User: The target is large ribosomal subunit protein bL21: MSYAIVQISGKQYKVSEGDKITVARLEAEEGETVKITDVLLASNGTDVKIGEPLVAGAEVSIRITEHNRAPKIRVAKFKSKSKYRKVNGHKQLQTLVEVIKIKA
The starting binder is a nanobody: QVQLAETGGGLVQPGGARTLSCAASESNVNLPLMGWYRQAPGKPRELVAEIDSGGTTKYGDSLKGRFTISRDNAANTVNLQMNNLAPEDTALYYCNALRGKPRYLIEYWGQGTQVTVSS
Where do they meet?

Expert: Numbering each chain sequentially, the site covers target strand residues Glu32 to Ile36, plus loop residues Leu26 to Glu29, Thr37 and Asp38. The binder approaches mainly through its CDR3 loop. All structures and binding changes here are computed by a structure prediction model, not measured. Each step makes a substitution in the binder and is compared with the parent, the best design so far.

User: Would one expect p.Leu105Ala to bind less well than the parent?

Expert: Yes, weaker binding is predicted. Binder Leu105 forms a backbone-to-backbone hydrogen bond with target Lys35, whereas the variant has no reliable placement. Alanine keeps the same backbone groups, so the larger side chain may help position them.

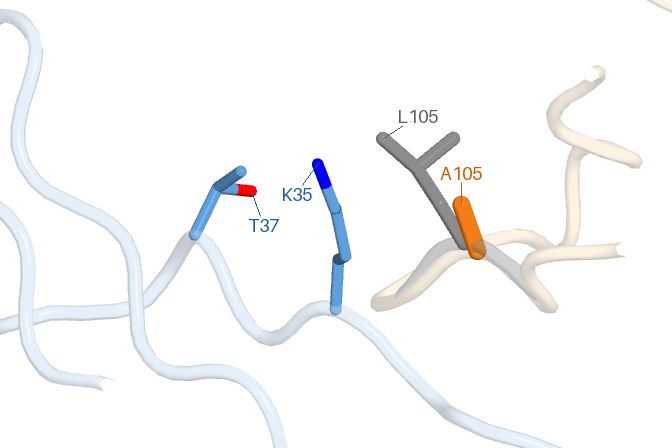
Close-up of p.Leu105Ala with target Lys35 and Thr37, showing the old side chain in gray, the new one in orange and target residues in blue. The close-ups each come from a single predicted structure, whose polar contacts are dashed; the text goes by what most predictions agree on, which may be fewer bonds.

User: Does p.Tyr104Asn improve or worsen binding?

Expert: It is predicted to worsen it. Binder Tyr104 rests against target Leu26, Val34 and Ile36 and hydrogen-bonds to the Glu27 backbone. With asparagine, the binding arrangement becomes uncertain; a short polar group probably cannot cover that hydrophobic patch.

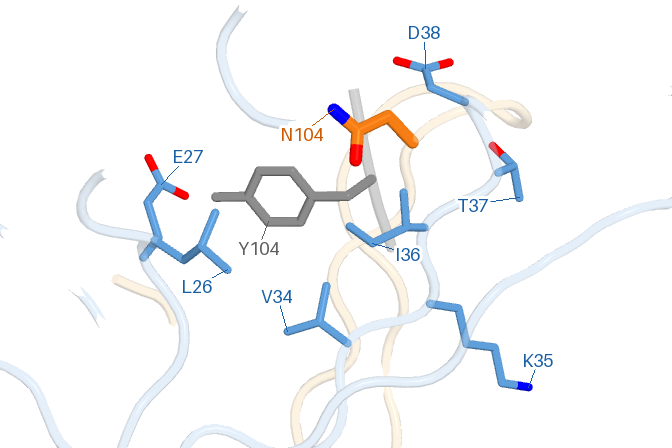
p.Tyr104Asn with target residues including Leu26, Glu27, Val34 and Ile36.

User: Characterise the effect of p.Ile106Thr.

Expert: Unfavourable: predicted binding suffers. Binder Ile106 lies against target Ala28 and Glu32, but the threonine variant cannot be placed confidently. Threonine keeps the branching near the backbone while offering less nonpolar surface, which may explain the loss.

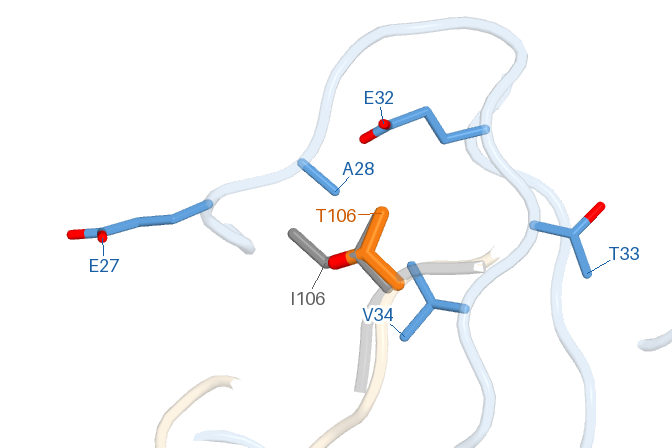
p.Ile106Thr with target residues including Ala28 and Glu32.

User: Does p.Arg103Lys improve binding?

Expert: No, it makes predicted binding worse. Binder Arg103 forms a salt bridge with target Asp38, and lysine yields no dependable complex. Both are positive, so arginine's reach or broad hydrogen-bonding tip may matter.

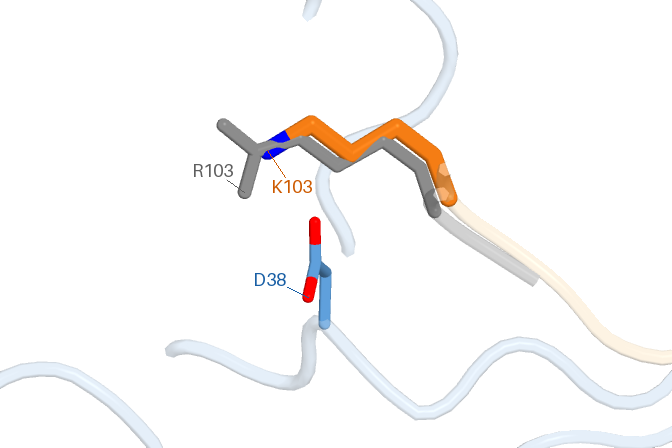
p.Arg103Lys with target Asp38.

User: Is the p.Ile106Trp variant predicted to be a stronger or weaker binder than the parent?

Expert: A weaker one, by prediction. Isoleucine's fit against target Ala28 and Glu32 gives way to an uncertain arrangement. Tryptophan's double ring is plausibly too bulky there.

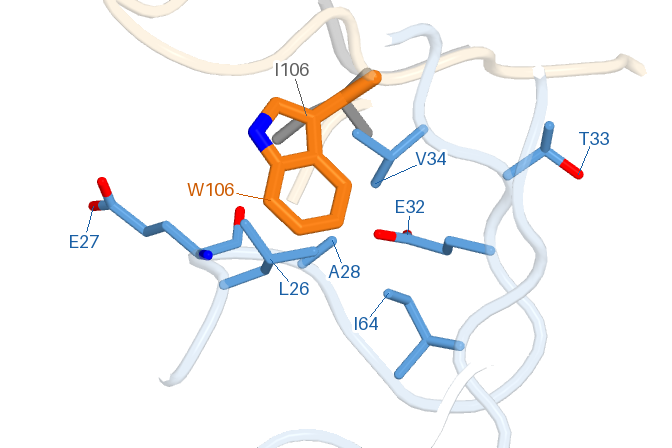
p.Ile106Trp laid onto the parent's pose, with target residues including Ala28 and Glu32.

User: Could you say whether p.Gly100Ala is a favourable change?

Expert: Yes, it is predicted to be favourable, and this variant becomes the parent. Neither residue at binder position 100 touches the target consistently, so contacts don't explain the gain. Alanine might steady CDR3 by restricting its backbone.

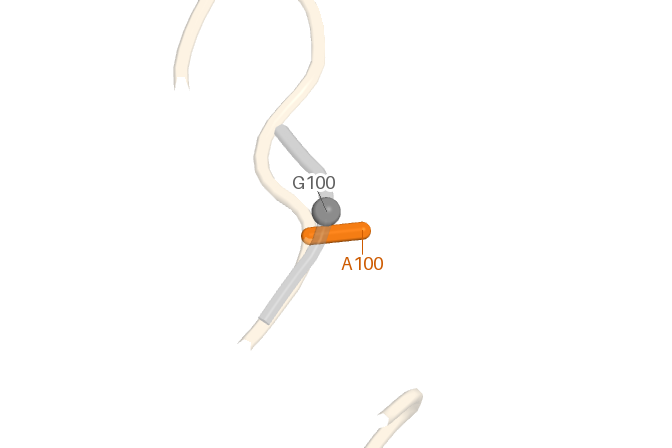
p.Gly100Ala, with no target residue close enough to be drawn.

User: Is p.Ile106Leu expected to bind less well than the parent?

Expert: Yes, much weaker binding is predicted. Isoleucine nestles against target Ala28 and Glu32, while leucine leaves the binder without a trustworthy pose. The two are isomers, which suggests that shape matters beyond size and hydrophobicity.

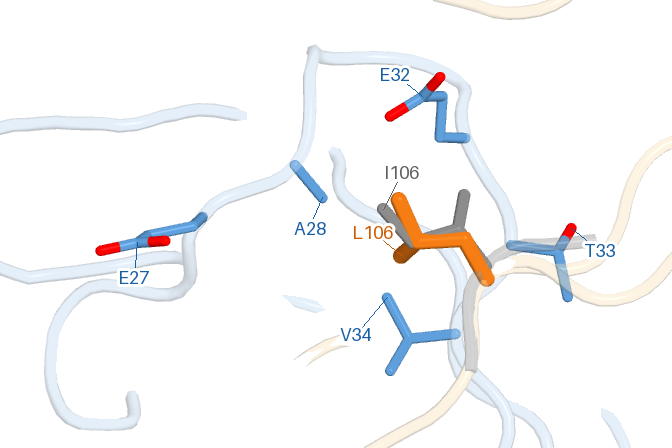
p.Ile106Leu with target residues including Ala28 and Glu32.

User: With Ala100 in place, does p.Leu105Ala improve or worsen binding?

Expert: It greatly worsens predicted binding. The parent retains the backbone hydrogen bond to target Lys35, and the variant again has no convincing placement. Ala100 apparently cannot compensate for trimming this leucine.

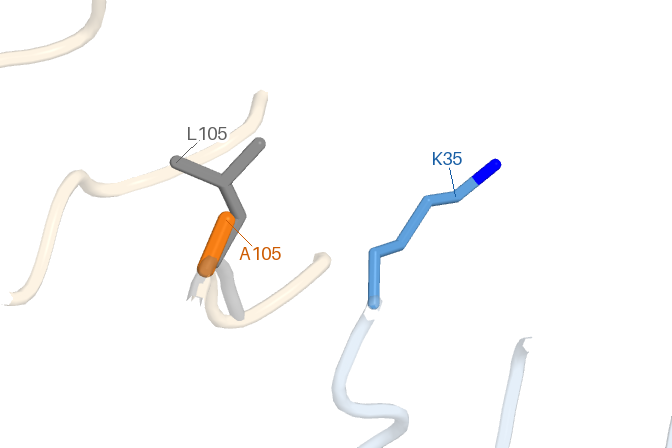
p.Leu105Ala with target Lys35.

User: How would you characterise p.Leu98Asp?

Expert: Strongly favourable: predicted binding improves greatly, and the substitution joins Ala100 in the parent. Binder Leu98 only presses against target Lys35; aspartate keeps that contact and adds a salt bridge, the likely source of the gain. Binder Leu105 now also leans on Lys35, while binder Lys101 loses its salt bridge with target Glu27.

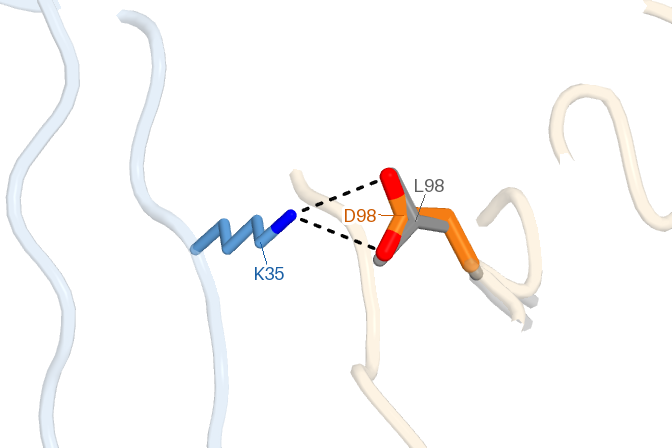
p.Leu98Asp with target Lys35.

User: Does p.Ile106Phe improve binding?

Expert: No, predicted binding is far worse. Where isoleucine meets target Ala28 and Glu32, phenylalanine gives no credible arrangement. Smaller, larger and equal-sized replacements all fare worse, pointing to a need for isoleucine's particular shape.

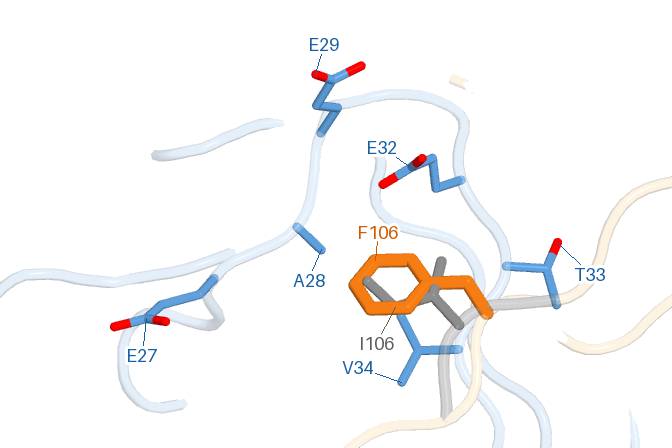
p.Ile106Phe with target residues including Ala28 and Glu32.

User: Which describes the predicted binding of the p.Leu105Ile variant, stronger or weaker?

Expert: Much weaker, according to the model. Isoleucine keeps both the backbone hydrogen bond and the packing with target Lys35. Elsewhere, binder Asp98 stops packing against Lys35, binder Gln1 touches target Glu29, and binder Lys101 regains its salt bridge with target Glu27. Altered branching may disturb the fit around Lys35, though these contacts hardly explain so large a drop.

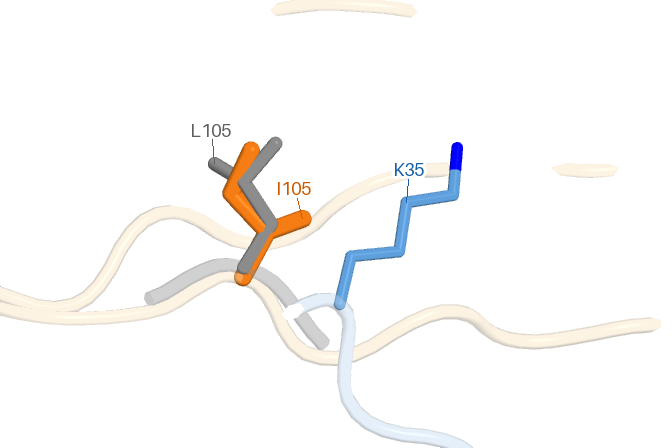
p.Leu105Ile with target Lys35.

User: Is p.Tyr104Thr a favourable change?

Expert: No, it is predicted to be very unfavourable, and the binder's placement becomes doubtful. Threonine has a hydroxyl but, like asparagine, is probably too short to cover target Leu26, Val34 and Ile36 and reach the Glu27 backbone as tyrosine does.

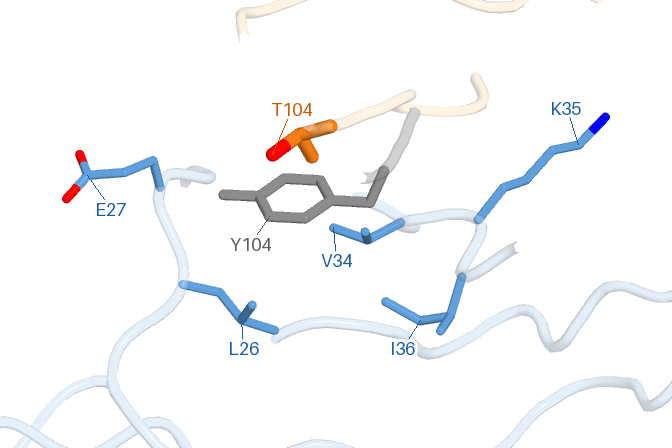
p.Tyr104Thr with target residues including Leu26, Glu27, Val34 and Ile36.

User: Would one expect p.Glu107Tyr to bind less well than the parent?

Expert: Yes, far weaker binding is predicted. Binder Glu107 has a backbone-to-backbone hydrogen bond with target Thr33, lies against Thr33 and Lys35, and forms a salt bridge with Lys35. Tyrosine gives no reliable pose, plausibly because it removes the charge and adds bulk.

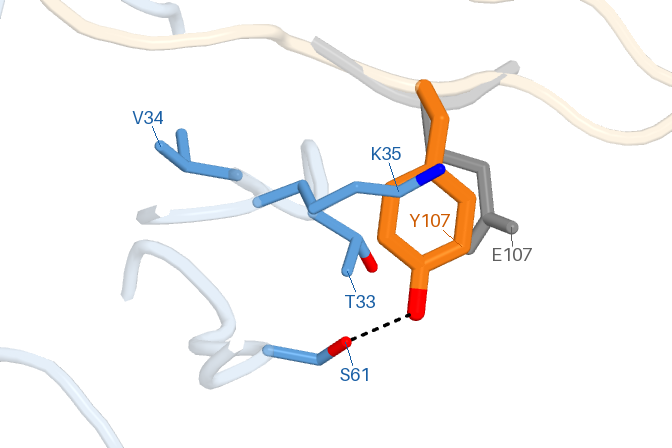
p.Glu107Tyr with target residues including Thr33 and Lys35.

User: Does p.Pro102Glu help or hurt binding?

Expert: It helps, in the prediction, and is carried forward with Ala100 and Asp98. Binder position 102 has no lasting target contact before or after, so the cause is unclear. Removing proline's backbone constraint might let the neighbouring residues settle better.

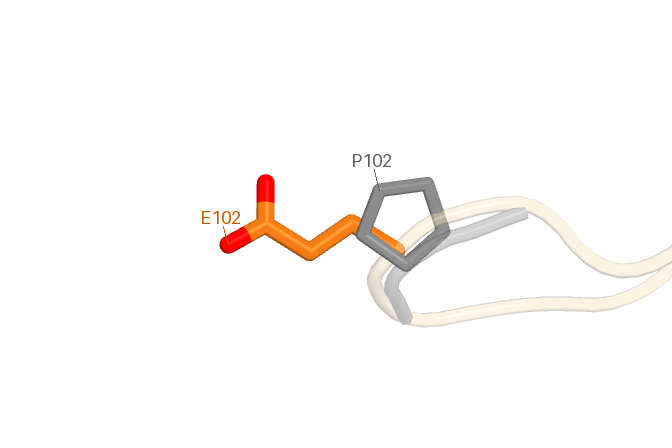
p.Pro102Glu, with no target residue close enough to be drawn.

User: Characterise the effect of p.Lys101Ala.

Expert: Neutral: predicted binding is about the same, so the parent stays. Binder Lys101 only grazes target Glu27, as does alanine. In the variant, binder Arg99 gains a salt bridge with Glu27, and binder Tyr104 and Ile106 pack against that glutamate, without net benefit.

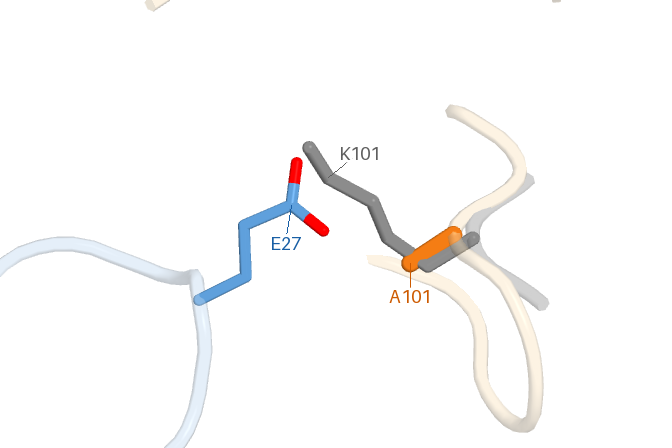
p.Lys101Ala with target Glu27.

User: Does p.Leu105Trp improve binding?

Expert: No, it makes predicted binding far worse. The backbone hydrogen bond to target Lys35 survives, but the packing against that lysine disappears. Together with the alanine and isoleucine results, this suggests that leucine's shape matters and the hydrogen bond alone is insufficient.

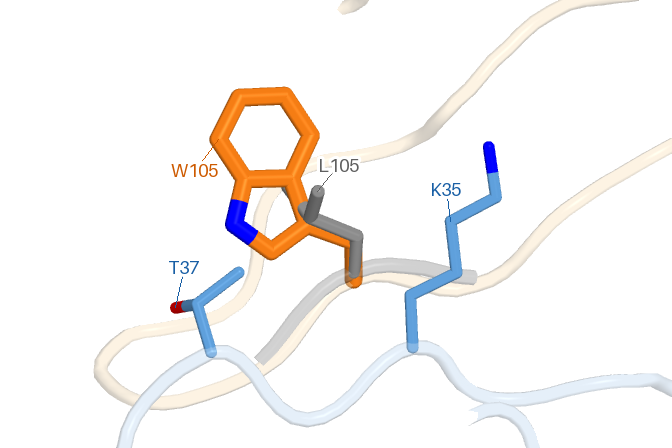
p.Leu105Trp with target Lys35 and Thr37.

User: Which design is best overall?

Expert: The one combining p.Leu98Asp, p.Gly100Ala and p.Pro102Glu, with a confidently modelled interface and far better predicted binding than the start: QVQLAETGGGLVQPGGARTLSCAASESNVNLPLMGWYRQAPGKPRELVAEIDSGGTTKYGDSLKGRFTISRDNAANTVNLQMNNLAPEDTALYYCNADRAKERYLIEYWGQGTQVTVSS

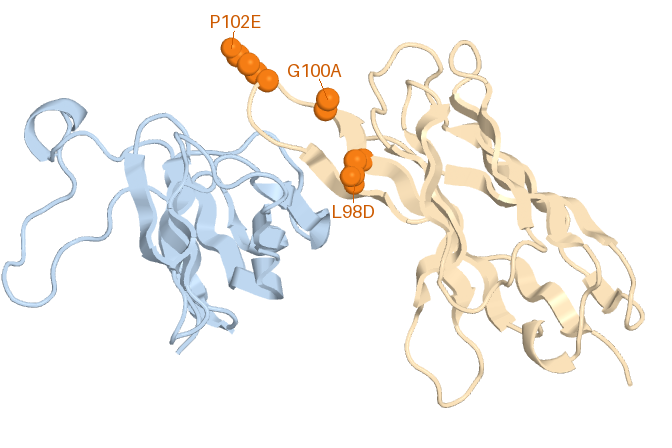
The whole final complex, with the target in pale blue, the binder in pale orange and side chains that differ from the start as orange spheres.

User: What does this target want from a binder?

Expert: The predictions favour a CDR3 that pairs its backbone with the target strand, through binder positions 105 and 107, and flanks target Lys35 with negative charges from Asp98 and Glu107. They favour binder Arg103 facing target Asp38, and Tyr104 covering the target's Leu26, Val34 and Ile36 while hydrogen-bonding to its Glu27 backbone. Shape appears decisive for binder Leu105 beside target Lys35, and for Ile106 against target Ala28 and Glu32.

Away from steady contact, binder Ala100 and Glu102 are preferred, and position 101 tolerates alanine. The predictions argue against short polar residues at 104, lysine at 103, tyrosine at 107, and shrinking, enlarging or rebranching the side chains at 105 and 106.